Fitting a minibinder to an aconitase B HEAT-like domain

The surface covered by the binder is a mostly helical face, with leucines and isoleucines in the middle, acidic side chains at one end, and tyrosines mixed with polar residues at the other. It belongs to an aconitase B HEAT-like domain-containing protein from Gammaproteobacteria. The structures and outcomes described here all come from computation, and none has been measured.

Target sequence: MKTAYLTHIEQRAKDNLPPLVLNAQQTKSVVENLINGNDDDFYLDLLTHRIPWVDEAAYVKASFLTSVAKGEQTCNAISQEQATFLLGTMMGGYNITPLIELLDIDTTAQIACDALSKTLLIYEAYQSIVENQPITPSPSR

Starting binder: MSKIFLSFIIFVLKNFLPFMKKYQEMKEDGSDDEEFLEAFENFEEFIEQLIDVLMKKAEKEPGGKELIDGLENYKKKGTVDSLEDFLEALEKFA

Co-folded model of the target and the binder:
Amino acid sequence: MKTAYLTHIEQRAKDNLPPLVLNAQQTKSVVENLINGNDDDFYLDLLTHRIPWVDEAAYVKASFLTSVAKGEQTCNAISQEQATFLLGTMMGGYNITPLIELLDIDTTAQIACDALSKTLLIYEAYQSIVENQPITPSPSR
Amino acid sequence: MSKIFLSFIIFVLKNFLPFMKKYQEMKEDGSDDEEFLEAFENFEEFIEQLIDVLMKKAEKEPGGKELIDGLENYKKKGTVDSLEDFLEALEKFA
């Protein structure tokens, strides 16, 4: 996968285009390489920055990070805490149920809480639009 | 169930109450506010996921039956009163 992806970057650069986001099959290959400990920095960068927020690729990413965050899958490049943090950076909604579940695990609870609290700030913004309130963190949380 | 988990659930449900109250008022008045309805539906989806996780955990807890009964009553009625009743039970459990 690494050589093919580097070739893809070069070909896209000839047309002044950025590389395409990863599809689901490429995302599964990234996950497999991270589990096996292959080229950790390269594949962690792809997992973090090159996966779309929707479609099966996002689901594959969320499922893998959830398994690492819960301690069900070991990965040398990614701790339980880091997996929980990365779940929190996703925007497409596949992370919500996993983050709620991670509230009940001591090592991940605070990170999951912080991530979900950012989602609630979005709902506070909607409430201020409807109720004509300023957008601020609520002291009564 | 941990204190962080229960505290987060209670906090979210308390913030959802004003949305439910406004939704109920709109239904009574026949008002149509598309921005509010979109926000309400998004928040309700989050609440559903939250409730699903809570229900699964309550099945494994001593004293969890009261929480499950309250959640099922809220899901059936969908009223401000049913959510307030559940919150009261949840705060007592926590």

The 94-residue minibinder lays two helices across this face. Its first helix runs from the target's Leu103 past Leu120 to Val130, and its second returns over Tyr126, Tyr123, Ile96 and Ile100 to Asp104. Every mutation is in the binder, and every residue named with a number above 90 is the target's. Each variant is built on, and compared with, the best design so far.

Problem: What happens with Phe5 to Met in the first helix and Lys57 to Arg in the second?

Solution: The pair is predicted to be helpful, and both mutations are carried forward. Met5 lies against the target's Leu103 and Asp104, as Phe5 did, and Arg57 preserves the salt bridge to Asp104. Binder Ile4 gains contact with Cys113, while Ser2 loses one hydrogen bond to Asp104. Flexible methionine may fit more easily than a rigid ring, but neither mutation can be credited alone.

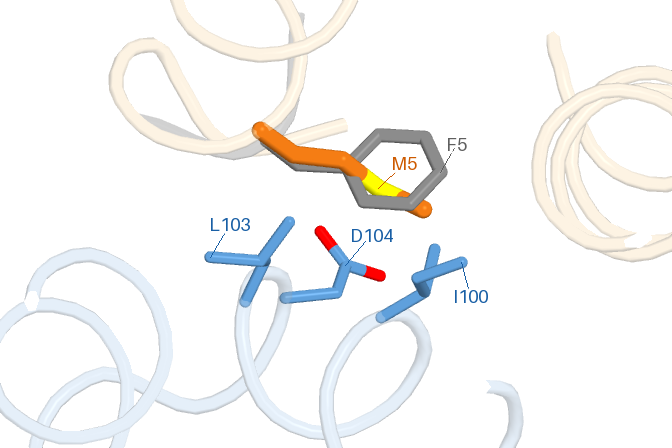
Phe5 to Met beside Ile100, Leu103 and Asp104, with the old side chain in gray, the new one in orange and target residues in blue. Each close-up shows one of several predicted models, with close polar atoms joined by dashes; some don't hold up in repeat predictions, and the text doesn't count them.

Problem: Does Asp29 to Ser, in the first helix, make a difference?

Solution: It is predicted to be harmless but no help, so Asp29 stays. Neither side chain makes lasting contact with the target, which probably explains why removing the charge matters so little.

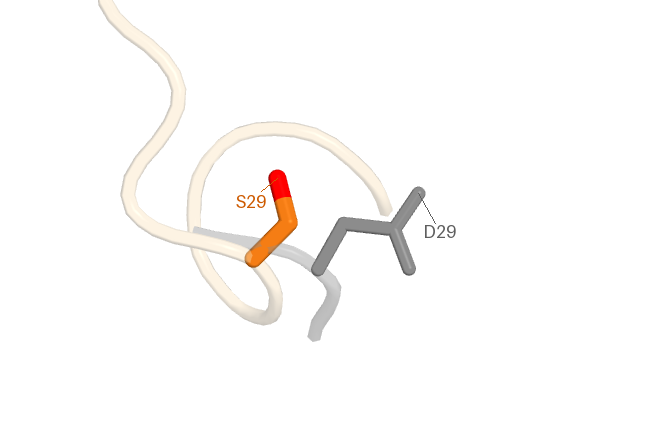
Asp29 to Ser, with no target residue near enough to be drawn.

Problem: How does Lys22 to Arg, also in the first helix, fare?

Solution: The variant ranks about the same and is set aside. In the best design so far Lys22 has no consistent partner, whereas arginine reaches the target's Val130. Meanwhile binder Phe46 loses touch with Leu120. A new contact does not necessarily bring a net gain.

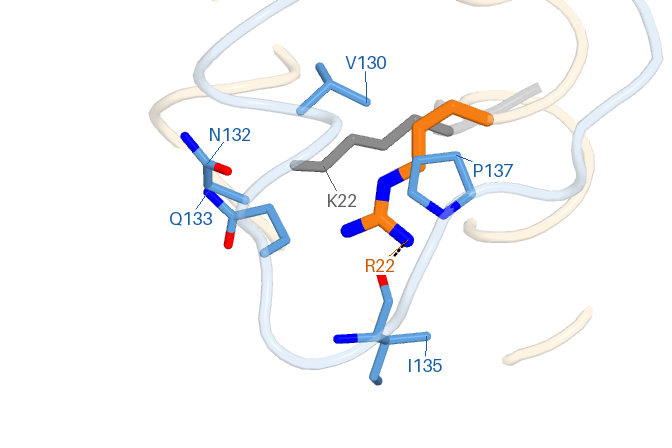
Lys22 to Arg near the target's Val130, Asn132 and Gln133.

Problem: What follows from Phe8 to Ile and Phe36 to Leu, one in each helix?

Solution: Computed binding goes down sharply, and the binder can no longer be placed reliably. Phe8 had rested among the target's Leu103, Leu116 and Leu120, while Phe36 only grazed Ile129. Position 8 is therefore the likelier cause: a shorter, branched side chain may not span that hydrophobic patch.

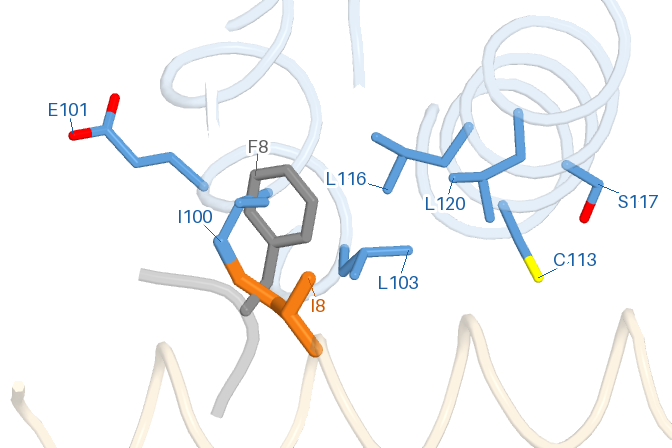
Phe8 to Ile among the target's Leu103, Leu116 and Leu120.

Problem: What does Phe43 to Asp do in the middle of the second helix?

Solution: It is predicted to be harmful, and the binder shifts. Phe43 touched the target's Leu120; aspartate also reaches Leu121 and Ile122 and hydrogen bonds to their backbone. Binder Phe8, Phe19 and Asn42 find new partners, but Phe8 leaves Leu120 and Ile4 leaves Cys113. The new bonds apparently do not repay the cost of putting a charge among nonpolar side chains.

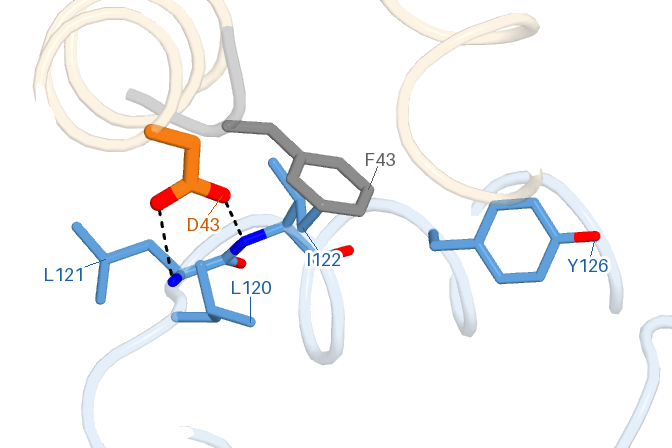
Phe43 to Asp beside the target's Leu120, Leu121, Ile122 and Tyr126.

Problem: How do Ser2 to Tyr, in the opening loop, and Leu50 to Ile, in the second helix, affect the complex?

Solution: They are predicted to destabilize it greatly. Tyr2 keeps the backbone hydrogen bond to the target's Asp104 but loses serine's bond to the Leu103 backbone. Ile50 still meets Ile100. Elsewhere, binder Phe8 and Phe46 both lose Leu120, and Ile4 loses Cys113. Either mutation might have nudged the helices out of their close fit.

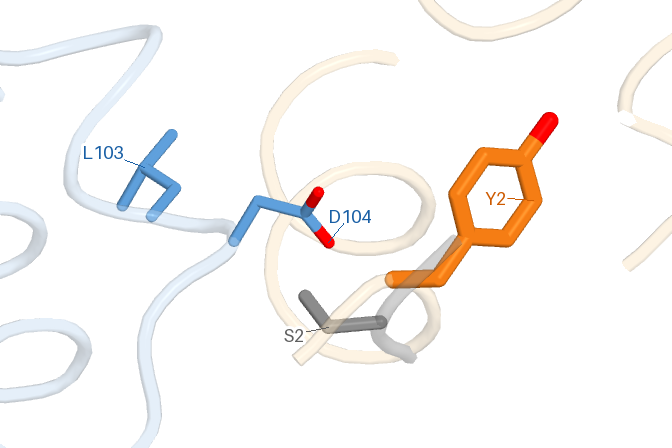
Ser2 to Tyr next to the target's Leu103 and Asp104.

Problem: Where does a variant with Phe8 to Tyr and Arg57 to Val rank?

Solution: It ranks worse. Tyr8 retains the target's Leu103 and Leu116 but loses Leu120, perhaps because its hydroxyl suits this oily patch poorly. Short, uncharged Val57 gives up the salt bridge and scarcely reaches Asp104. Binder Ile4 picks up Gln110, evidently too little to compensate.

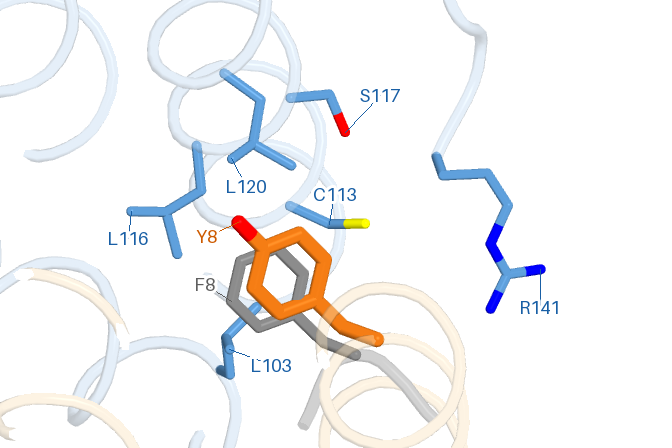
Phe8 to Tyr near the target's Leu103, Cys113, Leu116 and Leu120.

Problem: What is the combined effect of Met1 to Tyr, Lys21 to Phe, Ala39 to Ile and Phe46 to Met?

Solution: The variant ranks far worse, with no dependable model of the complex. Met1 only brushed the target's Asp104, and Lys21 and Ala39 had no regular partners. Phe46, however, reached from the second helix to Ile96, Leu116 and Leu120. Losing its broad ring is a plausible cause, though the other mutations may contribute.

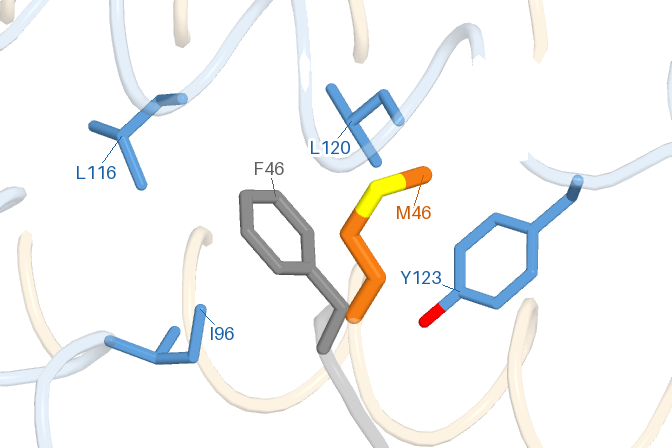
Phe46 to Met, overlaid on the earlier design's pose, with the target's Ile96, Leu116, Leu120 and Tyr123.

Problem: What comes of Glu35 to Leu and Arg57 to Gln, both in the second helix?

Solution: Computed binding falls a long way. Position 35 makes no sustained contact with either side chain, while neutral Gln57 loses the salt bridge and hardly meets the target's Asp104. Together with the Val57 variant, this suggests that a positive charge matters here, although neither variant changes position 57 alone.

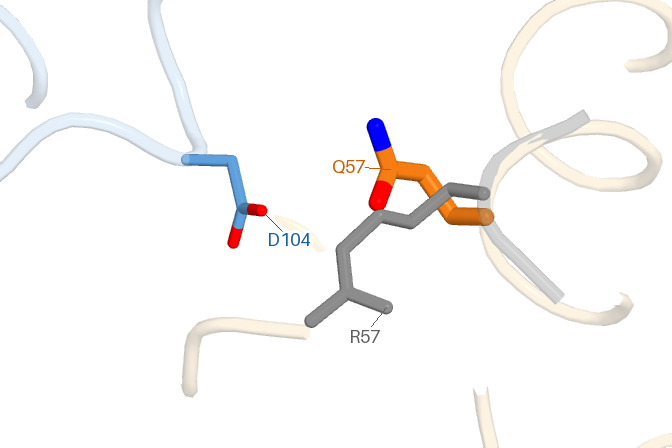
Arg57 to Gln opposite the target's Asp104.

Problem: What does Asn15 to Leu do midway along the first helix?

Solution: It is predicted to stabilize the complex and joins the best design so far. Asparagine had no settled contact, but leucine nestles against the target's Tyr123, Glu124 and Gln127. Binder Phe19 also gains Tyr123, and Phe43 trades its Leu120 contact for a backbone hydrogen bond to Tyr123. Leucine favors helices and probably covers both the tyrosine ring and the carbon stems of its polar neighbors.

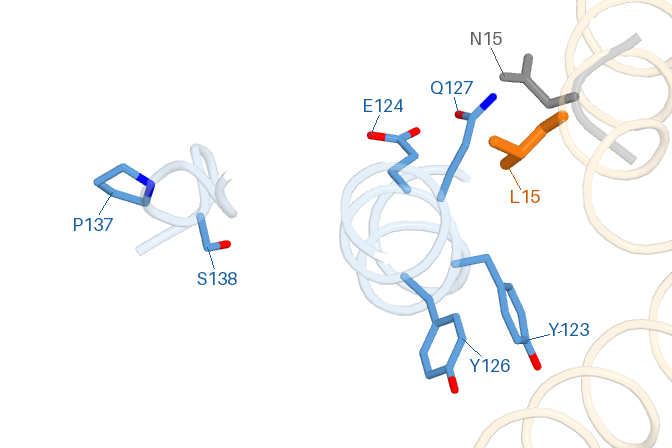
Asn15 to Leu beside the target's Tyr123, Glu124 and Gln127.

Problem: How does the first helix respond to Phe8 to Gln and Phe11 to Met?

Solution: The pair is predicted to be very harmful, leaving the binder's position uncertain. Phe8 had covered the target's Leu103, Leu116 and Leu120, with Phe11 alongside on Leu120 and Glu124. Polar glutamine is presumably a poor partner for leucines. Ile, Tyr and Gln at position 8 all appear in poorer variants, though always with another mutation.

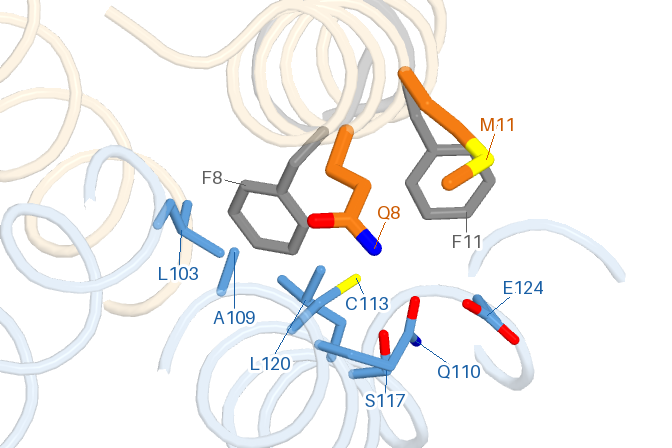
Phe8 to Gln and Phe11 to Met, overlaid on the earlier design's pose, near the target's Leu103, Leu120 and Glu124.

Problem: What happens when Phe19 to Lys, Glu35 to Phe, Phe43 to Ile and Phe46 to Leu come together?

Solution: Computed binding drops steeply, and no trustworthy arrangement emerges. Phe19 had contacted the target's Tyr123, Tyr126 and Gln127, Glu35 lay against Tyr126, and Phe43 against Tyr123. Phe46 spanned Ile96, Leu116, Thr119 and Leu120. Removing so much aromatic packing probably undermines the interface, but the blame cannot be divided.

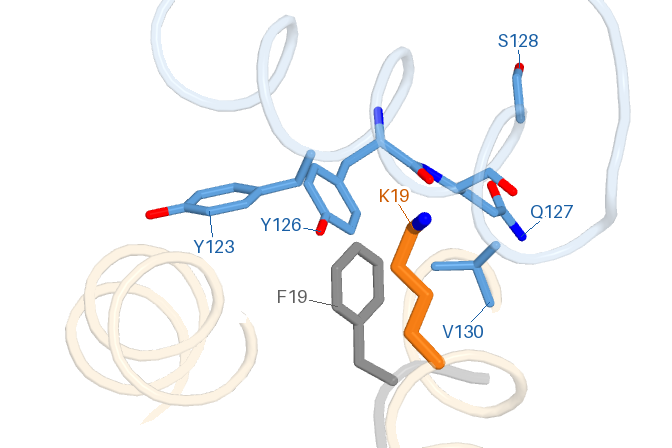
Phe19 to Lys, overlaid on the earlier design's pose, near the target's Tyr123, Tyr126, Gln127 and Val130.

Problem: How does the design fare with Leu15 to Phe, Phe46 to Glu, Gln49 to His and Leu50 to Val?

Solution: It ranks much worse, and the modelled placement is unreliable. Glutamate brings a charge to Phe46's largely hydrophobic site, a likely penalty. The other mutations could disturb Leu15's fit against the target's Tyr123, Gln49's contact with Ile96 and hydrogen bond to Thr97, and Leu50's packing with Ile100.

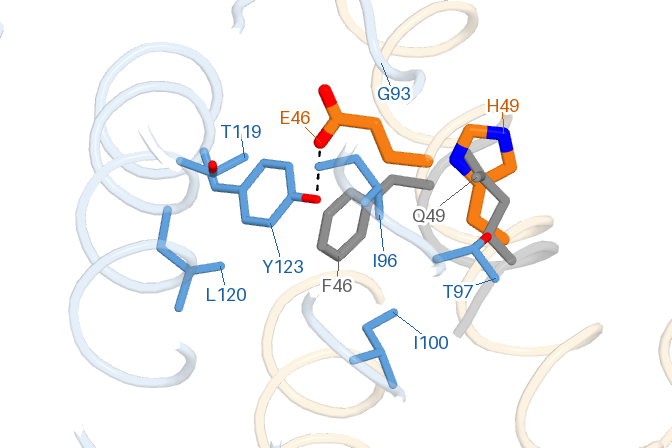
Phe46 to Glu and Gln49 to His near the target's Ile96, Thr97, Ile100 and Leu120.

Problem: What results from Met1 to Arg, Ser2 to Gly, Phe19 to Trp and Leu50 to Lys?

Solution: These mutations are predicted to destabilize the complex severely, and no credible binding position is found. Met1 was marginal, but glycine lacks the hydroxyl serine can offer the target's Leu103 backbone. Tryptophan may crowd Tyr123, Tyr126 and Gln127, and lysine puts a charge where leucine met Ile100. Any of these could matter.

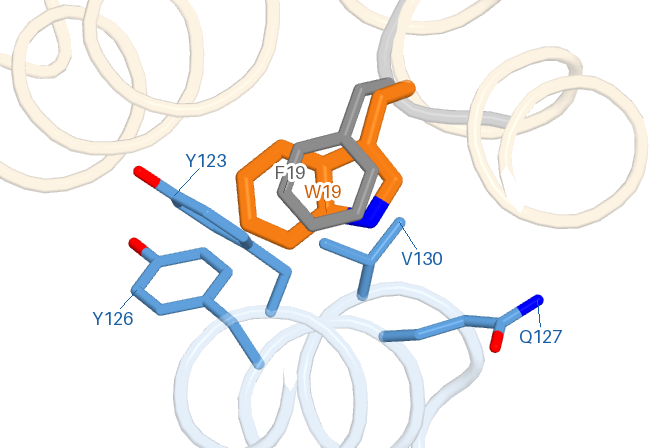
Phe19 to Trp, overlaid on the earlier design's pose, with the target's Tyr123, Tyr126, Gln127 and Val130.

Problem: What do Lys22 to Arg, Met26 to Leu, Ala39 to Val and Asn42 to Gly do together?

Solution: Computed binding goes up, and all four are carried forward. Val39 adds the target's Tyr123 to alanine's contact with Tyr126. Gly42 makes a backbone hydrogen bond to Tyr123, which asparagine only skimmed. Position 22 now touches Val130 with either side chain, and position 26 stays out of the interface. A closer fit around Tyr123 may explain the gain, but no mutation can be singled out.

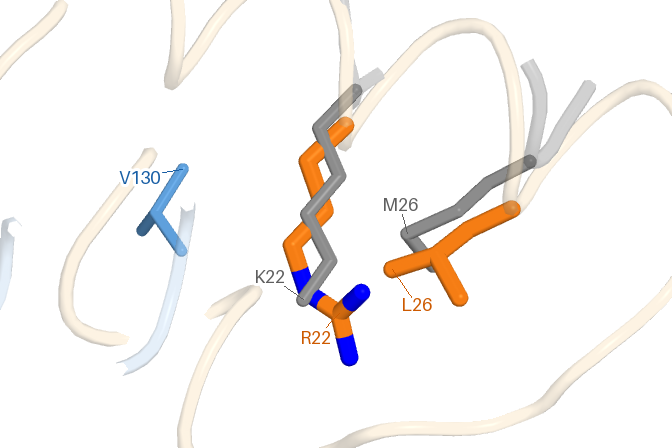
Lys22 to Arg and Met26 to Leu, shown with the target's Val130.

Problem: Does Glu35 to Tyr, early in the second helix, change the ranking?

Solution: The variant ranks about level, so Glu35 remains. Both side chains lean on the target's Tyr126. That such different residues do equally well suggests an edge position with loose requirements.

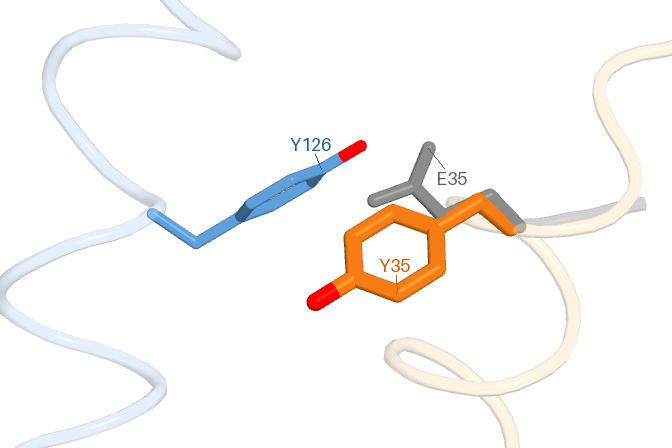
Glu35 to Tyr beside the target's Tyr126.

Problem: What about Gly42 to Phe and Val53 to Trp in the same helix?

Solution: The pair is predicted to be highly harmful, and the binder has no convincing placement. Gly42 had come close enough to hydrogen bond to the target's Tyr123, and Val53 sat against Thr97, Ile100 and Glu101. Large rings at either site could prop the helix away from the surface.

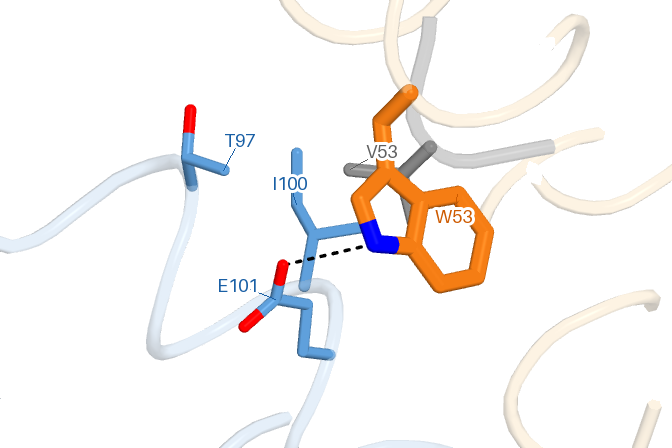
Val53 to Trp facing the target's Thr97, Ile100 and Glu101.

Problem: What does the reversal Arg22 to Lys do?

Solution: Computed binding is essentially unchanged, and Arg22 stays. Lysine still touches the target's Val130, although binder Phe36 loses Tyr126. The earlier four-mutation gain therefore probably owes little to arginine.

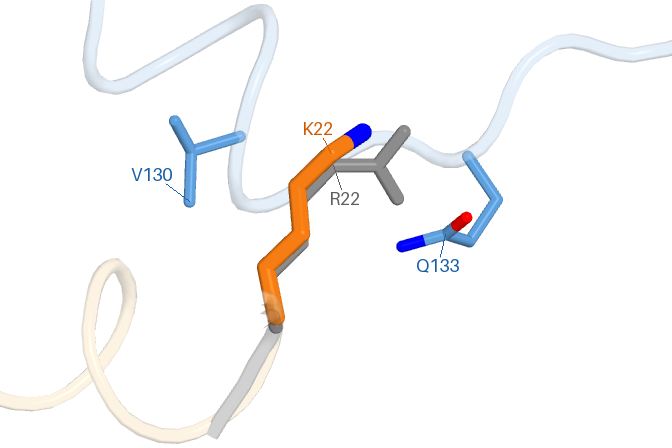
Arg22 to Lys near the target's Val130 and Gln133.

The best design overall carries Phe5 to Met, Asn15 to Leu, Lys22 to Arg, Met26 to Leu, Ala39 to Val, Asn42 to Gly and Lys57 to Arg. It ranks far better than the start, and its interface is predicted with confidence.

Final binder: MSKIMLSFIIFVLKLFLPFMKRYQELKEDGSDDEEFLEVFEGFEEFIEQLIDVLMKRAEKEPGGKELIDGLENYKKKGTVDSLEDFLEALEKFA

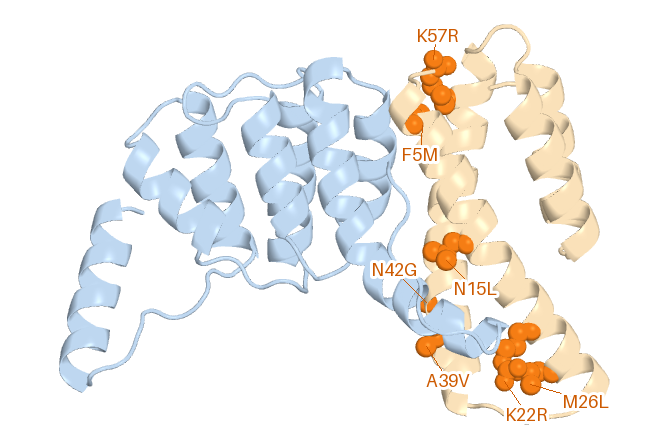
The whole final complex, with the target in pale blue, the binder in pale orange and side chains that differ from the start as orange spheres.

For this target, the predictions favor a hydrophobic center, with binder Phe8, Phe11 and Phe46 over the patch around the target's Leu116 and Leu120, and Leu50 and compact Val53 against Ile100. Around the target's Tyr123 and Tyr126 they favor Leu15, Phe19 and Phe43, with small Val39 and Gly42 close by. At the other end they favor a positive side chain at 57 for the target's Asp104, and hydrogen bonds from Ser2 to the Leu103 backbone and from Gln49 to Thr97. Positions 22, 29 and 35 tolerate the single changes tried.

The predictions argue against charges at 43, 46 or 50, smaller or more polar replacements for the central phenylalanines, bulky rings at 42 or 53, and a neutral residue at 57. The benefit of Leu15 and the cost of Asp43 are the best supported, since each comes from a single mutation; the other preferences are inferred from mutations made together.